# Reading a minibinder's interface with CPEB4

The starting design is an 86-residue minibinder that lays an N-terminal loop and two helices against an RNA recognition motif (RRM) domain of human cytoplasmic polyadenylation element-binding protein 4, or CPEB4. All structures and binding outcomes here come from computation, not experiment.

Target sequence: KTIFVGGVPRPLRAVELAMIMDRLYGGVCYAGIDTDPELKYPKGAGRVAFSNQQSYIAAISARFVQLQHGEIDKRVEVKPYVL

Starting design: MELYPPEVLMTFAQKLMEAAESGDPEDRAFGKKGILAHAKFLREEGLITPEVIREAAKAMGKSVEEIERIHQRLMEMNAEVAAEMQ

The predicted pose of the binder on its target:
Amino acid sequence: KTIFVGGVPRPLRAVELAMIMDRLYGGVCYAGIDTDPELKYPKGAGRVAFSNQQSYIAAISARFVQLQHGEIDKRVEVKPYVL
Amino acid sequence: MELYPPEVLMTFAQKLMEAAESGDPEDRAFGKKGILAHAKFLREEGLITPEVIREAAKAMGKSVEEIERIHQRLMEMNAEVAAEMQ
């Protein structure tokens, strides 16, 4: 039950992404922020895993999330993480 | 096709433990909740194996023993937080 979060602003840490997503949807059990060179994504990419289906579905149904932390206030896209 | 890179499993655990000991009440509350959730996730998905520990050590530039201590500390804090919530 893992989502991809595109365009995560560089100053944001994984724990802060997890806090935001957990506040919005609950059930966050894992988060990571990385840039995968093979994907050639120009902005930071993140992953968030949920412990339950309800939280996962809520997040992907929203499609966009407002990341608000300190000076950061950015709308980012969420979608299912597919290998 | 690595869904949960071993080094991220360990670094996220470290950040949760740091948050749980933060001076900021919101960070502490999240850190404790996060420790419970992450420990359960690791157990249920069977993610802590000798291979994962070795790969995390390599990626983080740490010894296997250092990675094992991170995991052990997470389990200890998980037990402490669980006891607090009873």

The binder's loop runs past target T2, R47 and Y81. Binder residues Y4, V8, L9, F12 and F41 gather around target Y30, on a β-strand. Nearby, the binder's second helix sets F30 and K33 against a target helix carrying V15, A18, M19 and D22. Each mutant below is made from the best design so far and compared with it.

## Around the target's Y30 strand

The first mutant, V8N, replaces a valine in the binder's first helix that rests against target Y30. The prediction places V8N above the starting design, and the change is kept.

Asparagine still meets target Y30, while binder F41 gains a contact with target A49. Valine's branching close to the backbone may be awkward in this helix, though the contacts offer no clear explanation.

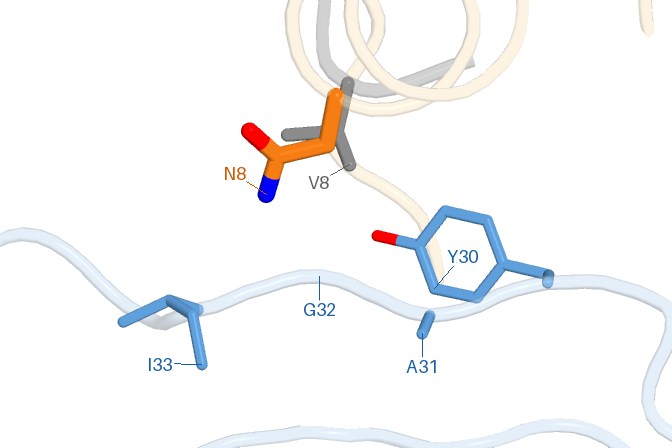
V8N beside target Y30, G32 and I33, with the old side chain in gray, the new one in orange and target residues in blue. Each close-up shows one of several predicted models, with close polar atoms joined by dashes; the text counts only contacts that most of the models share.

In the second helix, binder K33 forms a salt bridge with target D22, and binder H38 hydrogen-bonds to the backbone of target C29. Consider K33N/H38F, which tends to worsen predicted binding.

The asparagine makes no lasting contact, the phenylalanine leans on target Y30, and binder N8 loses touch with that ring. Giving up both polar links probably hurts, but their costs can't be separated.

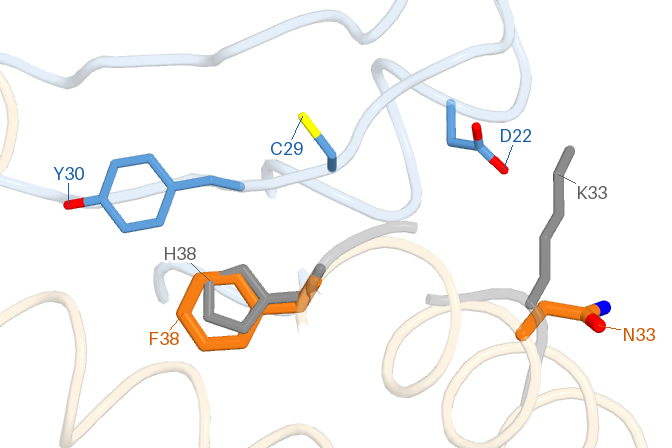
K33N/H38F with target D22, C29 and Y30.

Next, alanine replaces binder N8, which lies against target Y30. The forecast for N8A: essentially no change in binding, so asparagine stays.

Alanine reaches the same ring. This suggests that the earlier gain owes more to removing valine than to adding an amide.

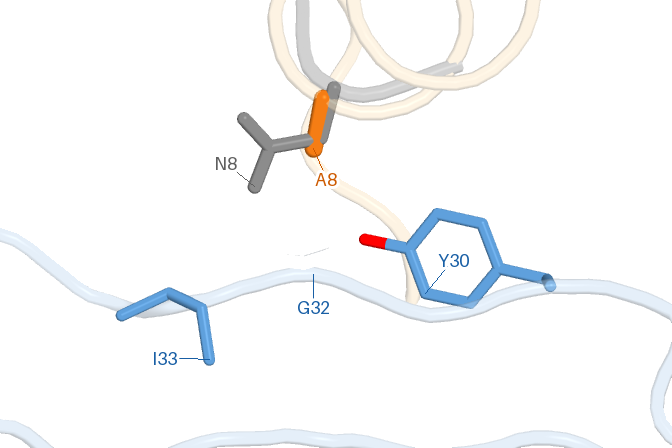
N8A near target Y30, G32 and I33.

F12L changes a first-helix residue that spans the target's helix and strand, touching A18, Y30 and A31. When it enters the best design so far, predicted binding is greatly weakened.

The mutant can't be placed reliably on the target, so its contacts are unknown. Leucine is hydrophobic too, but may lack the broad, flat surface this spot needs.

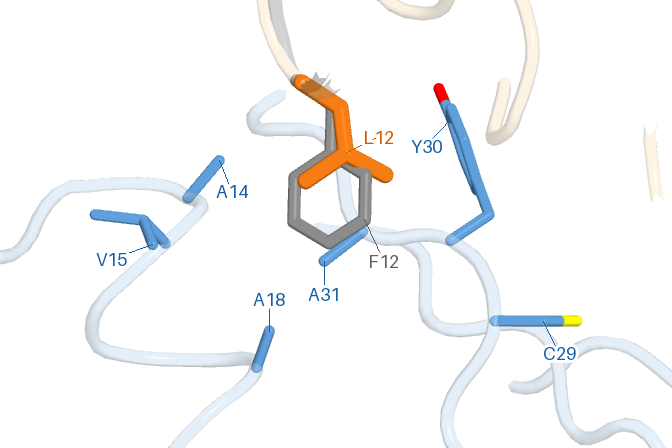
F12L laid onto the earlier design's pose, among target A14, V15, A18, Y30 and A31.

P5D swaps out a binder loop proline that sits against target R47. The calculation puts P5D below the best design so far.

An aspartate might be expected to pair with that arginine, but it only grazes target Y30. Binder N8 and F12 pick up target G32 and V15, respectively, apparently too little to replace proline's contact and its restraint on the loop.

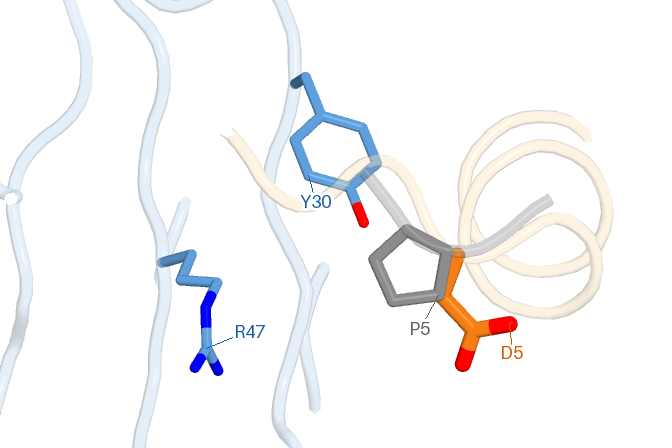
P5D with target Y30 and R47.

Binder L9, in the first helix, also leans on target Y30. Take L9Y, which is expected to weaken binding.

Tyrosine keeps that contact, but binder P5 parts from target R47. The larger ring may disturb how the neighboring loop sits.

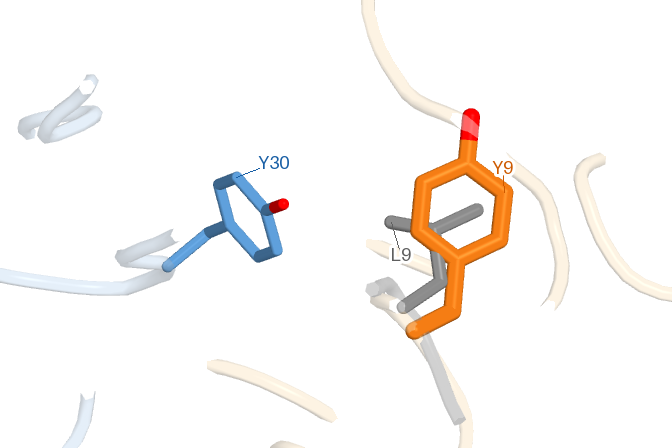
L9Y beside target Y30.

F12M tries a flexible chain in place of the binder ring that touches target A18, Y30 and A31. The prediction for F12M: a far worse binder.

As with leucine, no trustworthy bound arrangement emerges. Together, these mutants suggest that hydrophobicity alone is not enough at position 12.

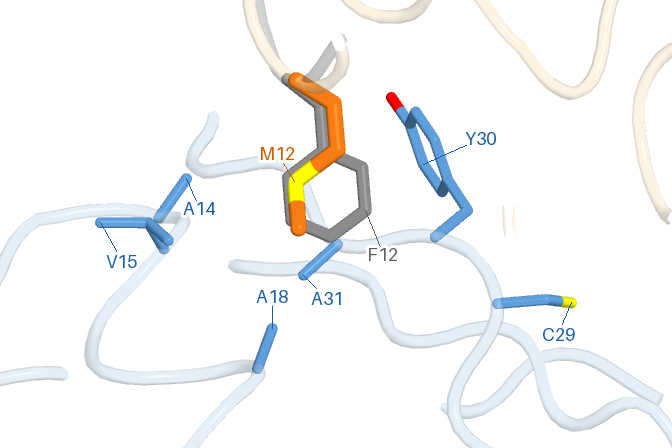
F12M among target A14, V15, A18, Y30 and A31.

## Where the loop and helices meet the sheet

Y4I/F41Y changes two binder rings. Y4, in the loop, hydrogen-bonds to target T2 and contacts target Y30 and A49, while F41, in the second helix, covers target C29, Y30 and A49. With both changes introduced, modelled binding weakens.

The new tyrosine keeps phenylalanine's partners, but isoleucine retains only target Y30. Binder E2 also loses its backbone hydrogen bond to target R47, although binder F12 gains target V15. The losses cluster in the loop, but either change could contribute.

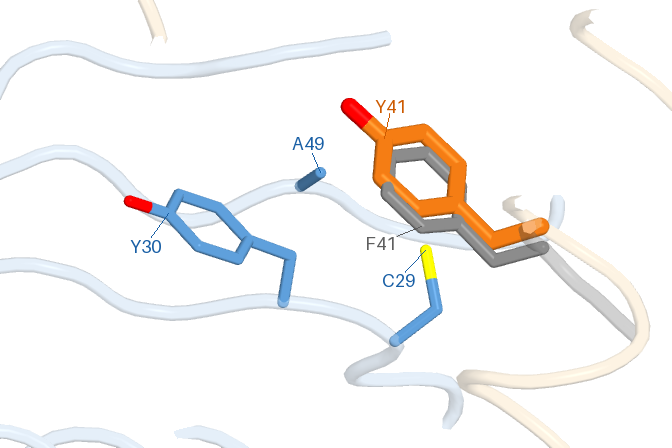
The F41Y change with target C29, Y30 and A49.

N8W puts the largest side chain where the binder's asparagine meets target Y30. Its predicted binding falls below that of the best design so far.

Tryptophan reaches target Y30, G32, I33, D34 and R47, so a wider footprint is no guarantee of a better fit. Its bulk may crowd a position where alanine suffices.

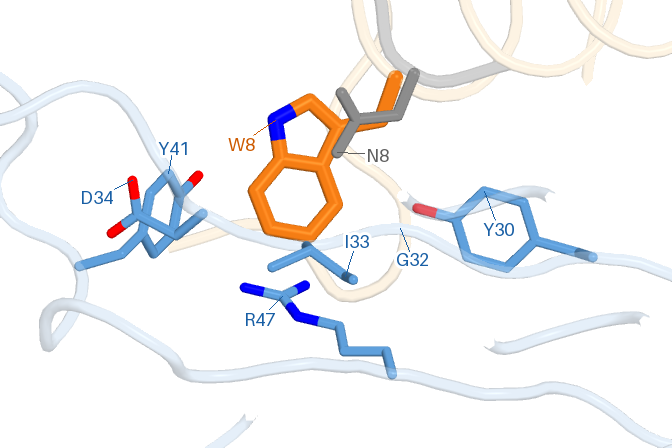
N8W with target Y30, G32, I33, D34 and R47.

Binder Y4 and N8 both touch target Y30, and Y4 also engages target T2 and A49. Consider Y4S/N8I, which sharply worsens computed binding.

There is no dependable placement to inspect. Serine removes a large ring, and isoleucine brings back valine-like branching, so both are plausible causes.

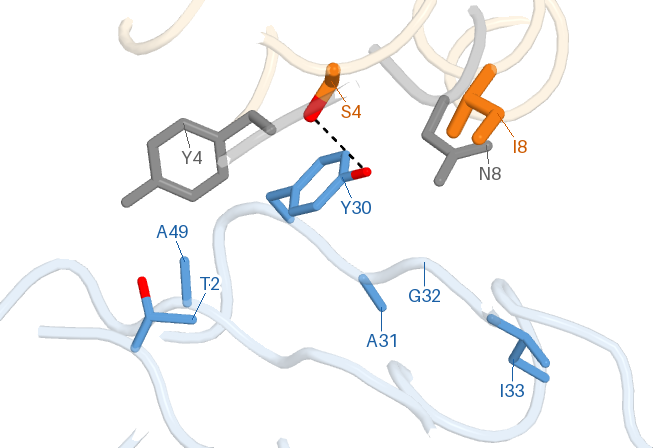
Y4S/N8I with target T2, Y30, G32 and A49.

E2P changes a binder loop residue held to target R47 by a backbone hydrogen bond. The computed verdict on E2P: a better binder, and the change joins V8N.

Proline keeps the same bond, so the contacts don't explain the gain. It may stiffen the loop in a shape that suits the target.

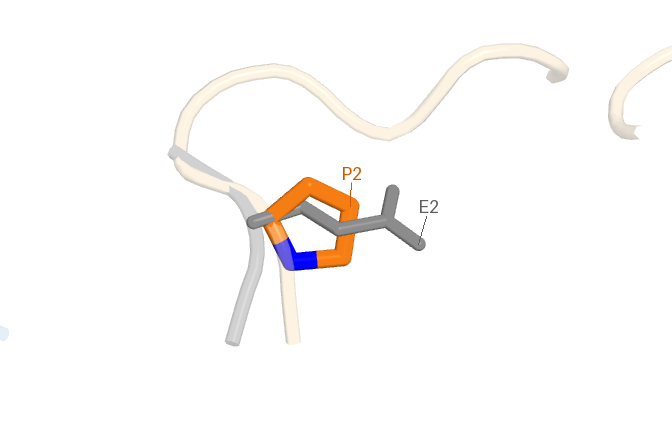
E2P in the binder's loop, with no target residue near enough to draw.

## The target helix and the binder's N-terminus

F30I alters the second-helix ring that lies across target V15, A18, M19 and D22. When it is added to the best design so far, predicted binding is weakened.

Isoleucine holds on to target M19 alone. It seems too short to cover this face of the target helix.

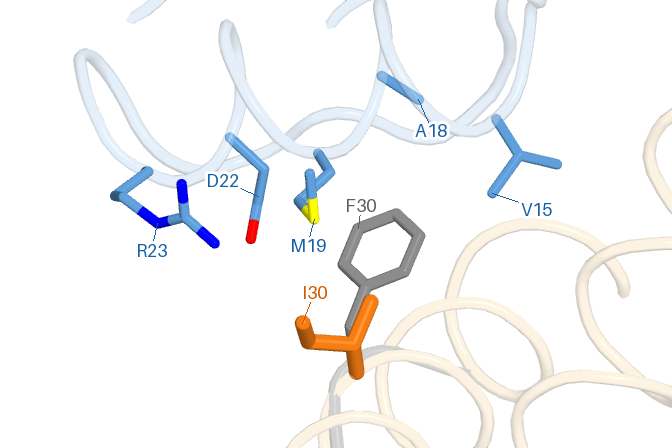
F30I facing target V15, A18, M19 and D22.

Y4E puts a charge in place of the binder tyrosine that bonds to target T2 and lies against target Y30 and A49. Modelling places Y4E far below the best design so far.

Glutamate finds no stable partner, and the binder shifts. Its P2 and L3 lose their backbone hydrogen bonds to target R47, and L3 leaves target T2, while binder E7 moves onto target A14, G32 and R47. The tyrosine appears to anchor the whole loop, consistent with both earlier mutants that lack it.

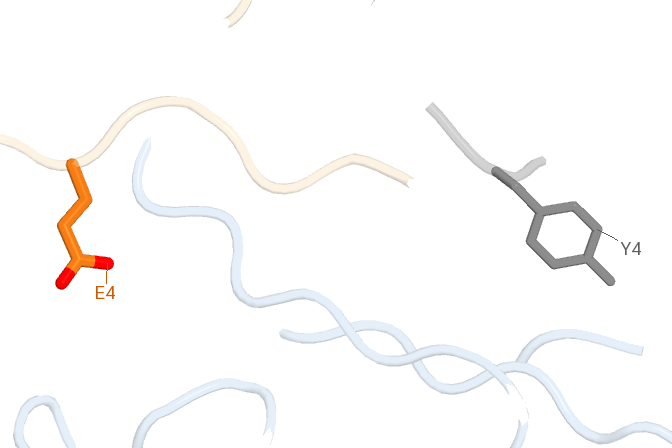
Y4E, with the old binder laid onto the new pose and no target residue near enough to draw.

Binder K15, in the first helix, touches target V15 and in the starting design sits near target R13, another positive charge. Now take K15E, which greatly improves predicted binding and is carried forward.

Glutamate contacts target R13 and V15 and hydrogen-bonds to the backbone of target A14 and V15. Binder E18 gains a salt bridge with target R13, and binder H38 settles against target Y30, though binder N8 gives up a hydrogen bond to that tyrosine. The charge reversal probably relieves repulsion while capping the start of the target helix, where exposed backbone NH groups welcome a carboxylate.

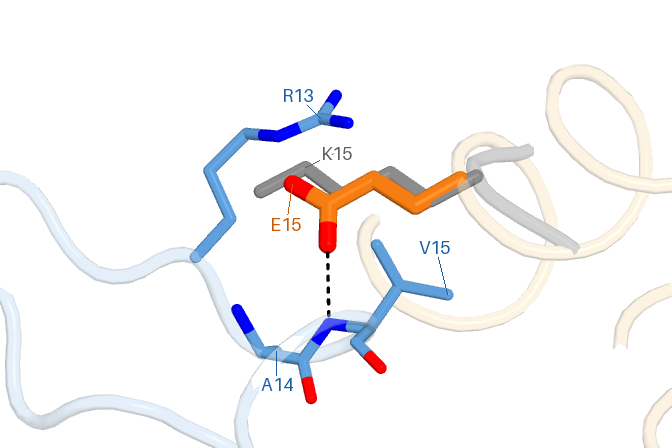
K15E beside target R13, A14 and V15.

P5Q/F30L replaces both the binder proline against target R47 and the ring across target V15, A18, M19 and D22. The expectation for this pair: a worse binder.

Glutamine only skims target Y30, I33, D34 and T35, and leucine keeps just target M19. Neither change is isolated here, but the lost contacts echo those of P5D and F30I.

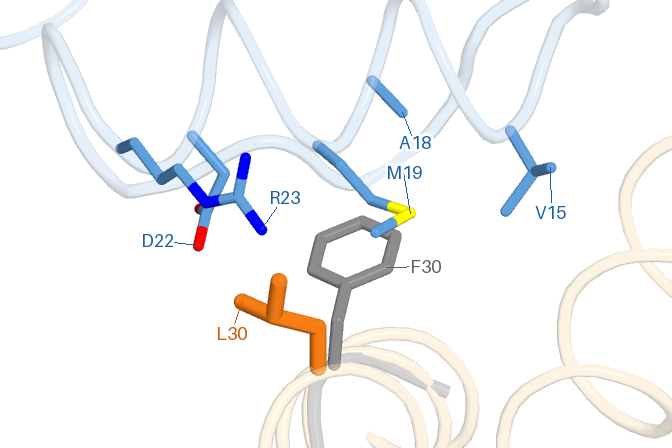
The F30L change facing target V15, A18, M19 and D22.

M1S/A19T changes the binder's first residue, which lies on target D34 and R47, and a first-helix alanine that brushes target V15. When the pair is introduced, predicted binding improves, and both changes stay.

Serine makes only glancing contact with target L83, as threonine does with target V15. These contacts don't account for the gain, and neither change can claim it alone.

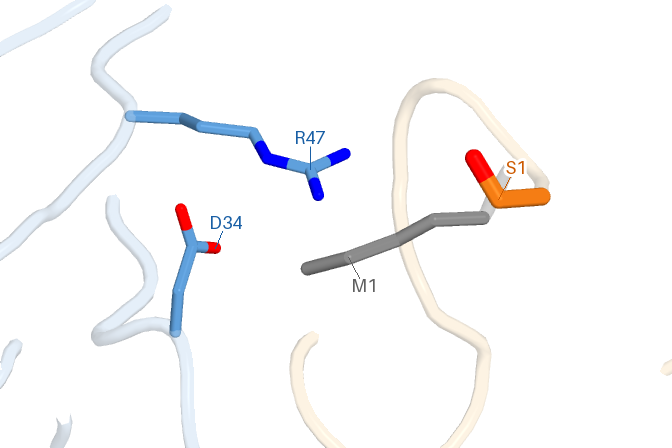
The M1S change with target D34 and R47.

F12Y adds a hydroxyl to the binder ring that now touches target A14, V15, A18, Y30 and A31. The prediction puts F12Y about level with the best design so far, so phenylalanine remains.

Tyrosine keeps all the same partners. Set beside leucine and methionine, it suggests that the aromatic ring is what matters.

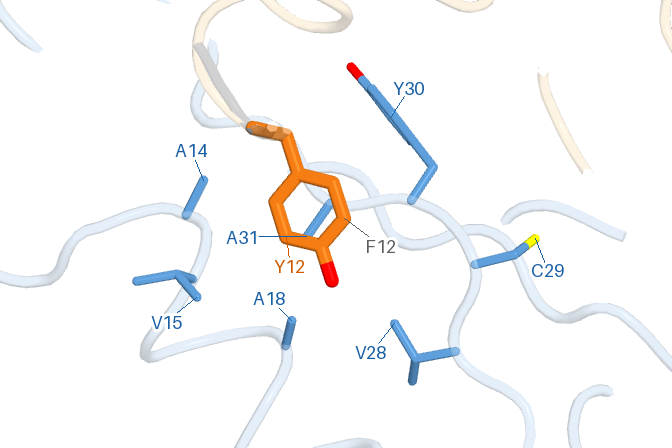
F12Y among target A14, V15, A18, Y30 and A31.

## The whole interface

The best design overall carries M1S/E2P/V8N/K15E/A19T. It has a confidently modelled interface and is predicted to bind far better than the start.

Final design: SPLYPPENLMTFAQELMETAESGDPEDRAFGKKGILAHAKFLREEGLITPEVIREAAKAMGKSVEEIERIHQRLMEMNAEVAAEMQ

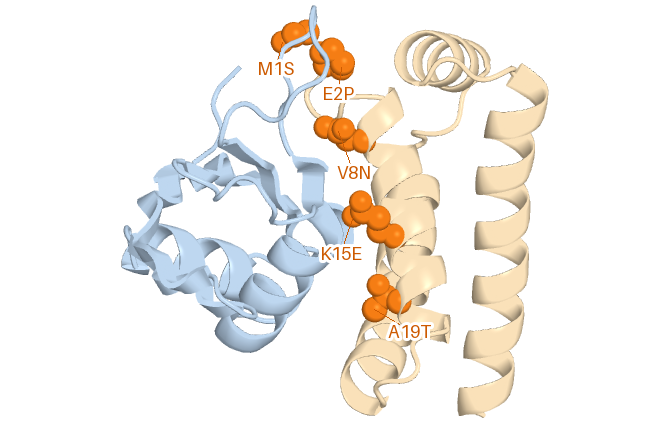
The final complex, with the target in pale blue, the binder in pale orange and side chains that differ from the start as orange spheres.

The predictions favor a binder built on aromatic anchors: tyrosine at position 4 against target T2, Y30 and A49, phenylalanine or tyrosine at 12 between the target's helix and strand, and phenylalanine at 30 across that helix. They also strongly favor glutamate over lysine at 15, facing target R13 and the backbone of target A14 and V15.

Around those anchors, the preferred binder has prolines at 2 and 5, a compact asparagine or alanine at 8, and leucine at 9. It keeps K33 and H38 for their polar links to target D22 and C29, and F41 against the sheet, though the evidence for these, as for S1 and T19, comes only from paired changes. The predictions argue against trading the anchor rings for aliphatic or polar chains, putting a positive charge beside target R13, or adding bulky rings at binder positions 8 and 9.